# Editing a minibinder against a Bacteroidota four helix bundle protein

The target is a four helix bundle protein from Bacteroidota.

Target sequence: MERMLRHNFKNLRIWQKSMDLVDLIYAYTDDLPIEERYNLISQINRSVCSVPSNIAEGSGKRTSLHFGEFLTTALTSSFELDTQLLICKRRCYGSSKKLEECLELLAEVQKMIFAFREYILNNEIRTQNLNS

Starting binder sequence: SEELEEAREDLLIIVAEGVALYPLGLKSENPEERAKEAFDDAVEMIDEYKPKLSPKLAKKIEELQEKYGEKDPEKLLKAVVEALKSA

Folding the sequences together gives this model.
Amino acid sequence: MERMLRHNFKNLRIWQKSMDLVDLIYAYTDDLPIEERYNLISQINRSVCSVPSNIAEGSGKRTSLHFGEFLTTALTSSFELDTQLLICKRRCYGSSKKLEECLELLAEVQKMIFAFREYILNNEIRTQNLNS
Amino acid sequence: SEELEEAREDLLIIVAEGVALYPLGLKSENPEERAKEAFDDAVEMIDEYKPKLSPKLAKKIEELQEKYGEKDPEKLLKAVVEALKSA
């Protein structure tokens, strides 16, 4: 993957892993019952896409507080996704192997986003030095 | 200049992420491999960004890379974060 300096969010591992999660989720939802196309499939795909989207948007904010707010939104989108996948599990939808891979990567992504958010909020890495 | 400040801030975010995520690698089923991946990614970005930083800051970072290198990757990343924050 070629890294571009002007697109710093693409260099973040939390973004890269959440994009990997999008790929796994679509591979899983492609095999779900057609009856769910405009219900669970649509909701799951929207929820997972919101995760990297909020990471990217937050990375453009000038303060750690604003960045942290978008990371929180990415986490809450991931909680929505988590619930939707567990609904699929209870209904025995799709490949159980693919579902477990999605749940495993989702948990990893959640831990990574949480750890990064806590770090940037506690360490004020987006400084206001330009104002002094 | 604004370009120098943007590069410093960009690298700061990338390296700070490395610091935040490094301990998670140590707790994985493959701790050495995961921690090394986080370190290698951060070093690659440090090297890519150095030409875009002020000469003073770039030299400071090179000194930190020589001091810690692969011997203590978490300390290297933390020291680079502090250098970038205080620049």
């Amino acid at each position: 993957m070629e890294r571009m300096l002007r697109h710093n969010f693409k260099n973040l591992r939390i973004w890269q892993k959440s994009m990997d999660l999008v790929d796994l989720i679509y591979a899983y939802t492609d095999d779900l019952p057609i009856e769910e196309r405009y219900n669970l499939i649509s909701q799951i795909n929207r929820s997972v896409c919101s995760v990297p989207s909020n990471i990217a948007e937050g990375s453009g904010k000038r303060t750690s507080l604003h960045f942290g707010e978008f990371l929180t939104t990415a986490l809450t989108s991931s909680f929505e996704l988590d619930t939707q996948l567990l609904i699929c599990k209870r209904r025995c939808y799709g490949s159980s192997k693919k579902l477990e891979e999605c749940l495993e990567l989702l948990a990893e992504v959640q831990k990574m986003i949480f750890a990064f958010r806590e770090y940037i909020l506690n360490n004020e890495i987006r400084t206001q030095n330009l104002n002094s | 200049s604004e370009e120098l400040e943007e590069a410093r801030e960009d690298l700061l975010i990338i390296v700070a992420e490395g610091v935040a995520l490094y301990p998670l690698g140590l707790k994985s089923e493959n701790p050495e491999e995961r921690a090394k991946e986080a370190f290698d990614d951060a070093v690659e970005m440090i090297d890519e960004y150095k030409p875009k930083l002020s000469p003073k800051l770039a030299k400071k970072i090179e000194e930190l890379q020589e001091k810690y290198g692969e011997k203590d990757p978490e300390k290297l990343l933390k020291a680079v974060v502090e250098a970038l924050k205080s620049a």

All structures and effects on binding described here are computed, not measured.

## Mutant 1

Q: If the starting binder takes D to N at position 10 and A to R at position 20, is the pair worth keeping?

A: No, predicted binding declines sharply. Binder N10 rests against target N8, as D10 does. At position 20, alanine fits against target F116 and Y119. Arginine keeps both, adds a backbone hydrogen bond to target A115 and forms a salt bridge with target E118. Its bulk may crowd the site despite these gains, though the two edits cannot be separated.

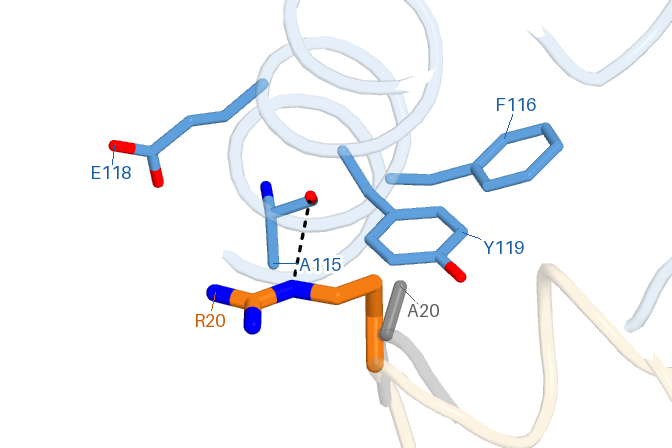
A to R at position 20 beside target A115, F116, E118 and Y119, with the old side chain gray, the new one orange and target residues blue. In every panel, a dashed line is a polar contact in that particular model; only those that persist from model to model count as bonds in the text.

## Mutant 2

Q: Tighter or looser binding after V to D at position 81?

A: Neither, really, by prediction. Valine, in the binder's fourth helix, only grazes target Y119, whereas aspartate hydrogen bonds to it. Binder E37 also pairs with target R13, but binder I13 loses target R126. The changes may cancel, and the starting design remains the current lead.

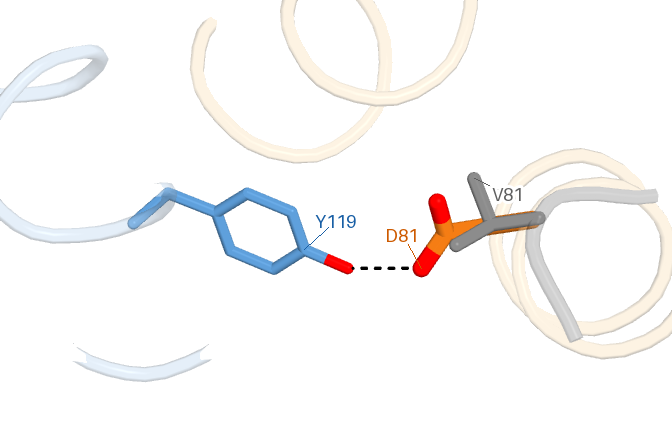
V to D at position 81, with target Y119.

## Mutant 3

Q: Does I to G at position 13 favour or disfavour binding?

A: It disfavours binding in the model. Isoleucine, on the binder's first helix, lies against target L12, F67, I125 and R126. Glycine merely brushes target L12 and F116. It probably gives up that packing for nothing in return, and glycine also tends to weaken helices.

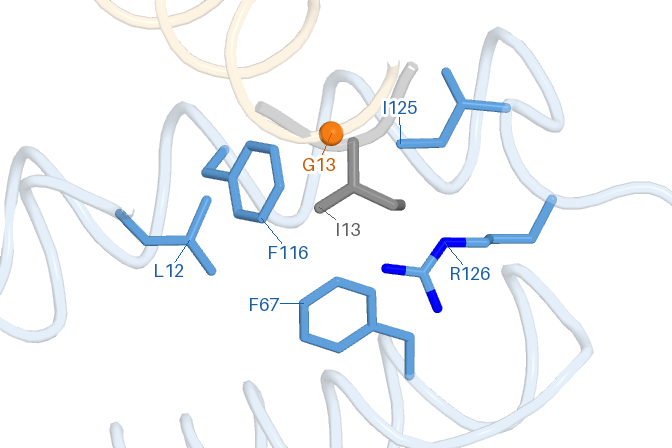
I to G at position 13, with target L12, F67, F116, I125 and R126.

## Mutant 4

Q: Would L to A at position 21 be worth keeping?

A: Not especially; predicted binding barely changes. The binder loses its leucine contact with target M112, and neighbouring binder A20 trades target Y119 for A115. That leucine contact appears dispensable, but removing it brings no benefit.

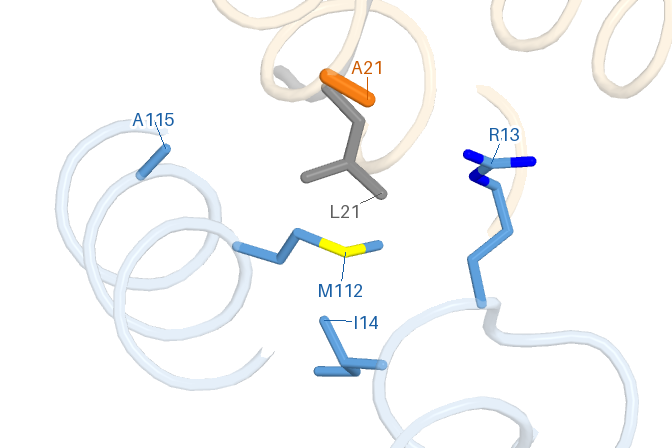
L to A at position 21, with target R13, I14, M112 and A115.

## Mutant 5

Q: Tighter or looser after A to Y at position 20 together with D to Y at position 41?

A: Much looser, the model predicts. Binder Y20 touches target A115 and Y119 but loses F116. On the second helix, binder Y41 replaces a salt bridge to target R13 with packing against target N11 and R13, plus hydrogen bonds to target Q16 and the N11 backbone. Either edit could be responsible, although both mutants with a large residue at position 20 fare badly.

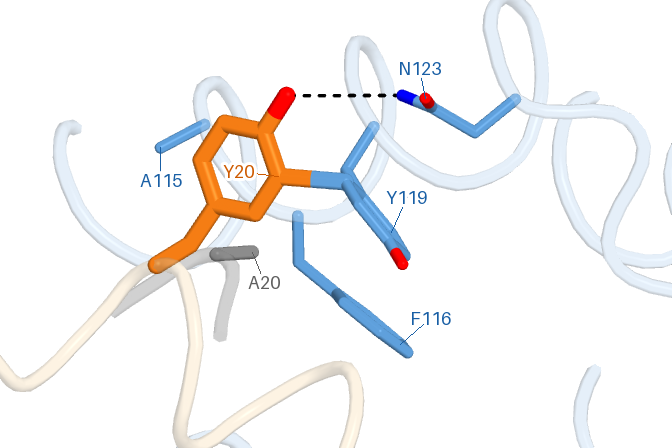
A to Y at position 20, with target A115, F116, Y119 and N123.

## Mutant 6

Q: Do E to Y at position 17 and A to I at position 20 together favour or disfavour binding?

A: They strongly disfavour predicted binding. The model cannot place this mutant reliably, so its contacts are unknown. In the current lead, binder E17 lies against target L12, R13 and F116 and hydrogen bonds to the backbone of target R13 and I14. Tyrosine is unlikely to reproduce those carboxylate bonds, but the isoleucine may contribute too.

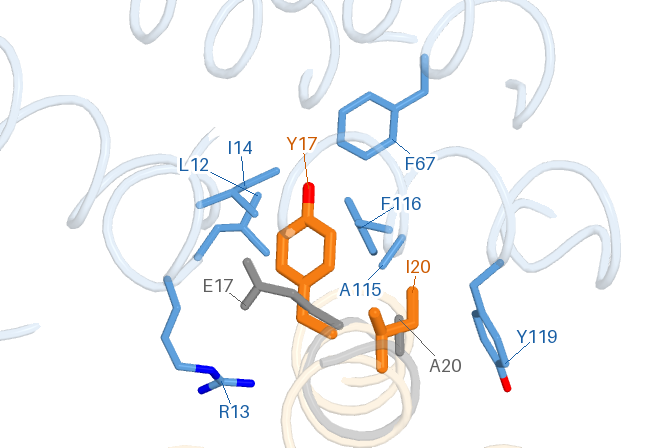
E to Y at position 17 and A to I at position 20, laid onto the earlier design's pose, with target L12, R13, I14, F67, A115, F116 and Y119.

## Mutant 7

Q: Is A to I at position 20 worth adopting alone?

A: No, computed binding declines. Isoleucine retains alanine's contacts with target F116 and Y119 and adds A115, so more contact need not mean a better fit. The binder's helix probably sits too close to the target here for a branched side chain. The decline is smaller than in mutant 6, suggesting that the tyrosine there adds harm.

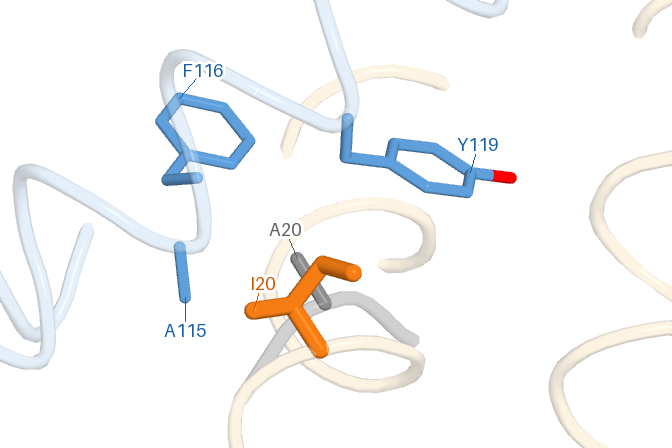
A to I at position 20, with target A115, F116 and Y119.

## Mutant 8

Q: Tighter or looser after Y to F at position 22?

A: Neither, according to the prediction. The edit removes a hydroxyl from the binder's first helix, and neither ring makes lasting contact with the target. The starting design is still the current lead.

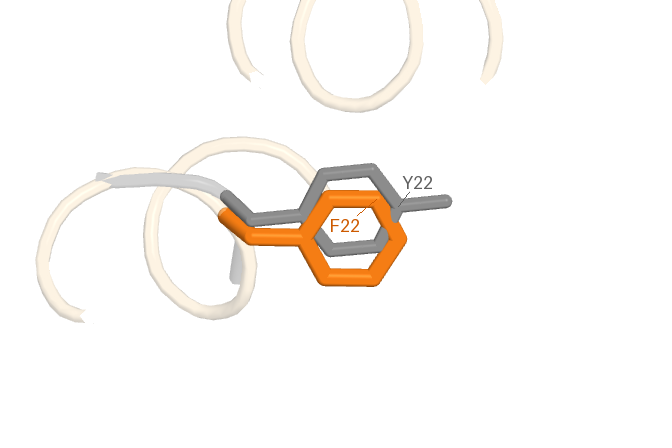
Y to F at position 22, with no target residue near enough to draw.

## Mutant 9

Q: Does E to Q at position 6 favour or disfavour binding?

A: It favours predicted binding, and this mutant becomes the current lead. Neither side chain touches the target consistently, so the contacts do not explain the gain. The edit removes a negative charge near the start of the binder's first helix, and any effect may be indirect.

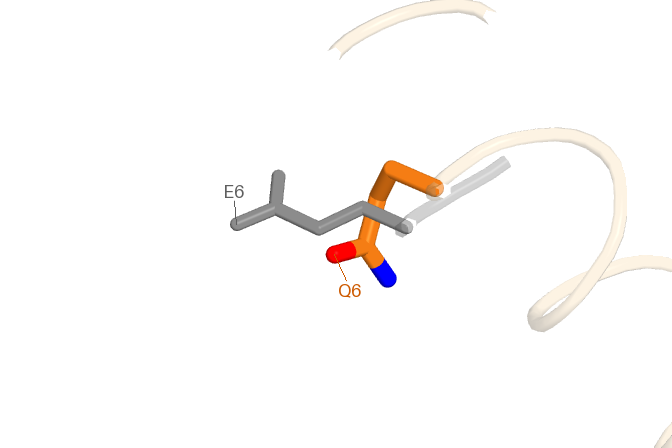
E to Q at position 6, with no target residue near enough to draw.

## Mutant 10

Q: Would L to D at position 12 and L to W at position 24 be worth keeping as a pair?

A: No, modelled binding falls steeply. Binder L12 packs against target I125, which aspartate hardly reaches. Binder W24 keeps leucine's contacts with target K111 and M112 and adds A115. A close approach of like charges, binder R34 and target K17, also disappears. Placing a charge beside a hydrophobic residue is a plausible cost, but so is tryptophan's bulk.

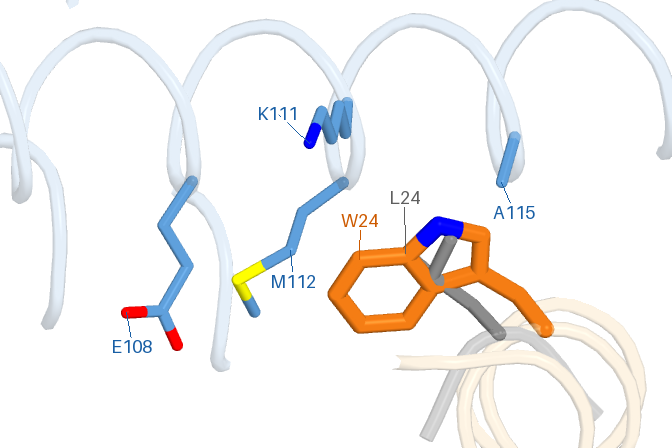
L to W at position 24, with target E108, K111, M112 and A115.

## Mutant 11

Q: Tighter or looser after D to Y at position 41 alone?

A: Tighter, by prediction, and the edit joins Q6 in the current lead. Before the edit, binder D41 simply rests against target R13. Tyrosine packs against target N11 and R13 and hydrogen bonds to target Q16 and the N11 backbone. Binder Y49 also gains a hydrogen bond to target N11, and binder I13 gains contact with target L12. A ring with a polar tip seems to suit this polar surface, which points to position 20 as the trouble in mutant 5.

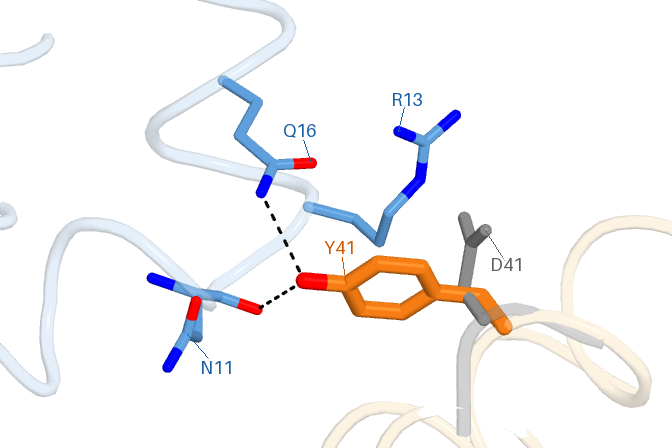
D to Y at position 41, with target N11, R13 and Q16.

## Mutant 12

Q: Does E to D at position 3 favour or disfavour binding?

A: It does neither in the model. The binder's side chain shortens but keeps its charge, and has no steady partner on the target in either form. The edit is not carried forward.

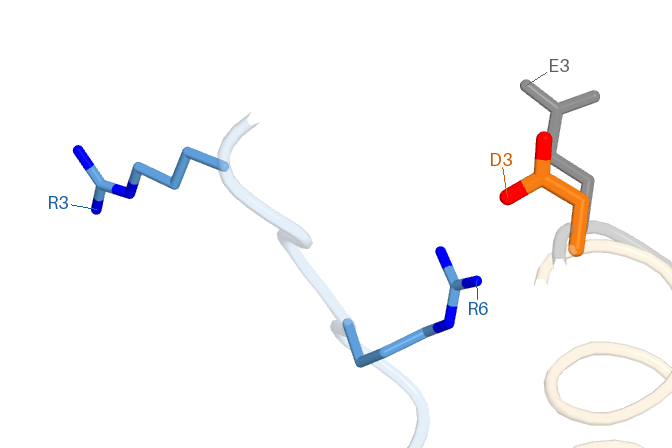
E to D at position 3, with target R3 and R6.

## Mutant 13

Q: Is K to M at position 85 worth adopting?

A: Not especially; expected binding stays about level. Lysine, in the binder's fourth helix, hydrogen bonds to the backbone of target N123. Methionine instead leans on target I125, apparently an even trade of a polar contact for a hydrophobic one. K85 stays.

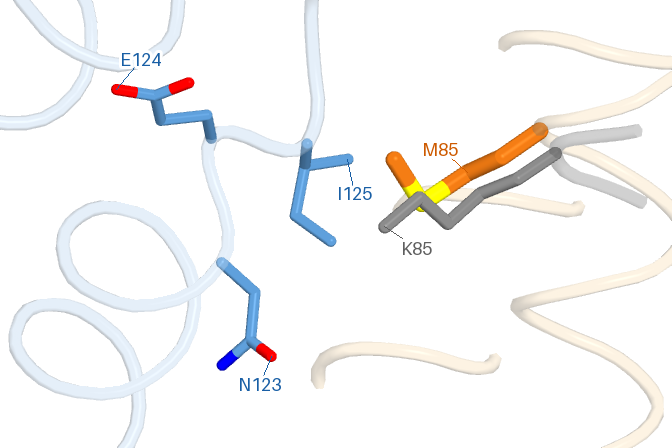
K to M at position 85, with target N123, E124 and I125.

## Mutant 14

Q: Tighter or looser after L to S at position 24 and Y to W at position 41?

A: Looser, the model predicts. Small, polar serine loses leucine's packing against target K111 and M112. Binder W41 keeps the backbone hydrogen bond to target N11 and touches target N11, R13 and Q16, but lacks tyrosine's hydrogen bond to Q16. Either loss could account for the decline.

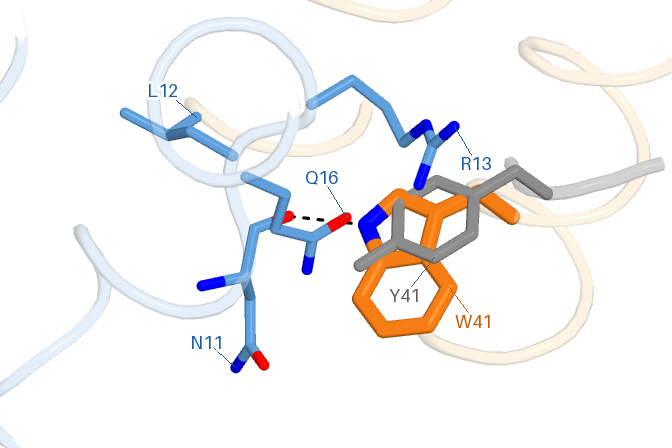
Y to W at position 41, with target N11, L12, R13 and Q16.

## Mutant 15

Q: Does L to W at position 21 favour or disfavour binding?

A: It disfavours computed binding. Both side chains touch target R13 and M112, so the partners alone do not explain it. Since alanine is tolerated here in mutant 4, the site may have a size limit that tryptophan exceeds.

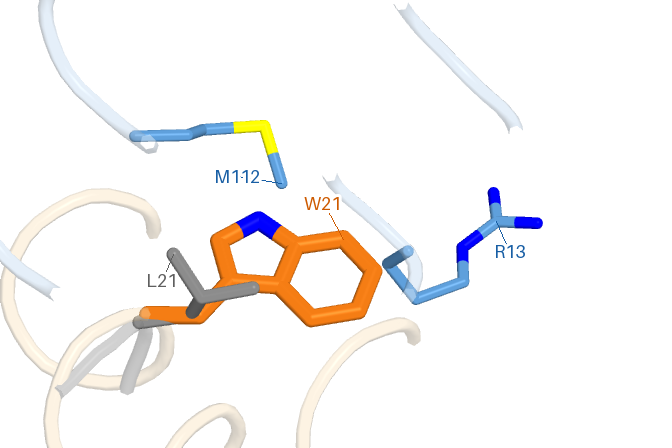
L to W at position 21, with target R13 and M112.

## Mutant 16

Q: Would E to W at position 17 be worth keeping?

A: No, predicted binding declines sharply, and no dependable bound arrangement emerges. The edit removes the carboxylate that hydrogen bonds to the backbone of target R13 and I14. Together with mutant 6, this suggests that a large aromatic ring cannot replace glutamate in that niche.

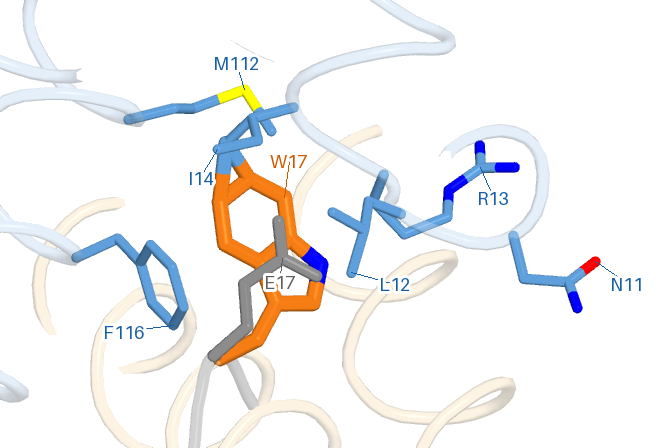
E to W at position 17, with target N11, L12, R13, I14, M112 and F116.

## Mutant 17

Q: Tighter or looser after Q to F at position 6?

A: Neither, really, in the prediction. Phenylalanine settles against target R6, where glutamine has no steady contact, yet gains nothing overall. Both uncharged residues perform similarly, so shedding glutamate's charge may be what matters. The current lead keeps Q6.

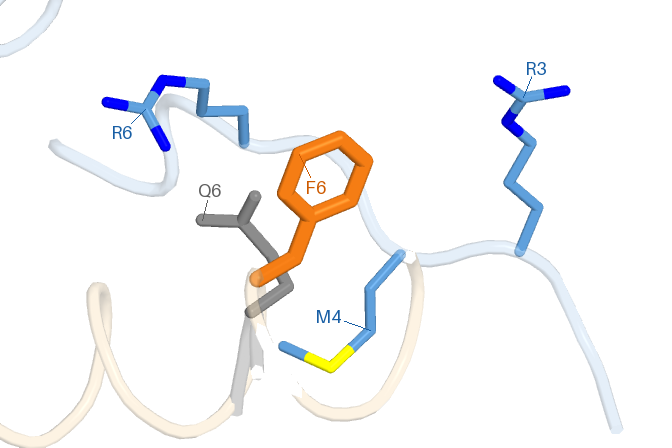
Q to F at position 6, with target R3, M4 and R6.

## Mutant 18

Q: Do I to D at position 13 and P to R at position 23 together favour or disfavour binding?

A: They favour predicted binding, and both enter the current lead. Binder D13 gives up isoleucine's packing against target L12, I125 and R126 for a salt bridge with R126, compensation that glycine cannot offer. Binder R23 lies against target Y119, where proline makes no steady contact, and removing proline may also steady the helix. Binder L24 gains target A115, binder A20 loses target F116, and binder R34 no longer sits near the like charge of target K17. Neither edit is tested alone, so the credit belongs to the pair.

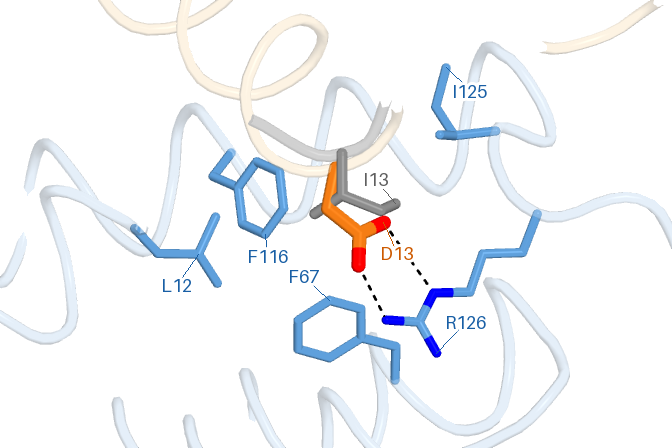
I to D at position 13, with target L12, F67, F116, I125 and R126.

## The final design

Mutant 18 is the best design overall, carrying Q6, D13, R23 and Y41. Its predicted binding is far better than the starting design's, and its interface is modelled with confidence.

Final binder sequence: SEELEQAREDLLDIVAEGVALYRLGLKSENPEERAKEAFDYAVEMIDEYKPKLSPKLAKKIEELQEKYGEKDPEKLLKAVVEALKSA

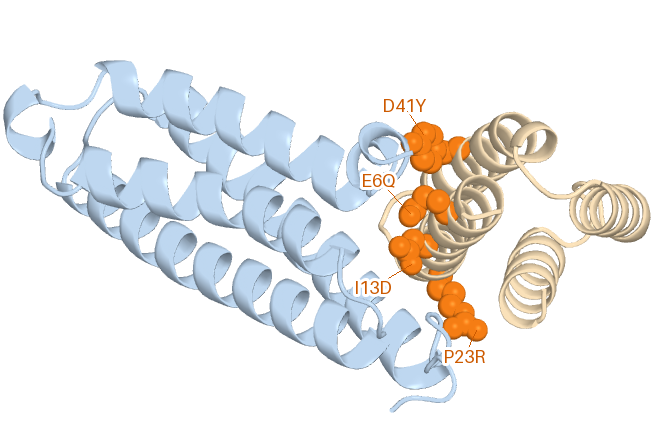
The final complex, with the target pale blue, the binder pale orange and side chains that differ from the start as orange spheres.

## What this target wants from a binder

The predictions favour a first helix that holds binder E17 against the backbone of target R13 and I14, with a small alanine at position 20 facing target A115 and Y119. The preferred design keeps hydrophobic binder L12 against target I125, and binder L24 against target K111, M112 and A115, although neither position is tested alone. Binder position 21 accepts leucine or alanine.

Around these contacts, the predictions favour tyrosine at binder position 41, which both packs and hydrogen bonds across target N11, R13 and Q16. They also favour the pair of binder D13, opposite target R126, and binder R23, against target Y119. An uncharged residue is preferred at binder position 6, where the final glutamine hydrogen bonds to the backbone of target R6.

The modelled results argue against aromatic rings at binder position 17, larger side chains at 20, tryptophan at 21 and glycine at 13. The edits tried at binder positions 3, 22, 81 and 85 make little predicted difference.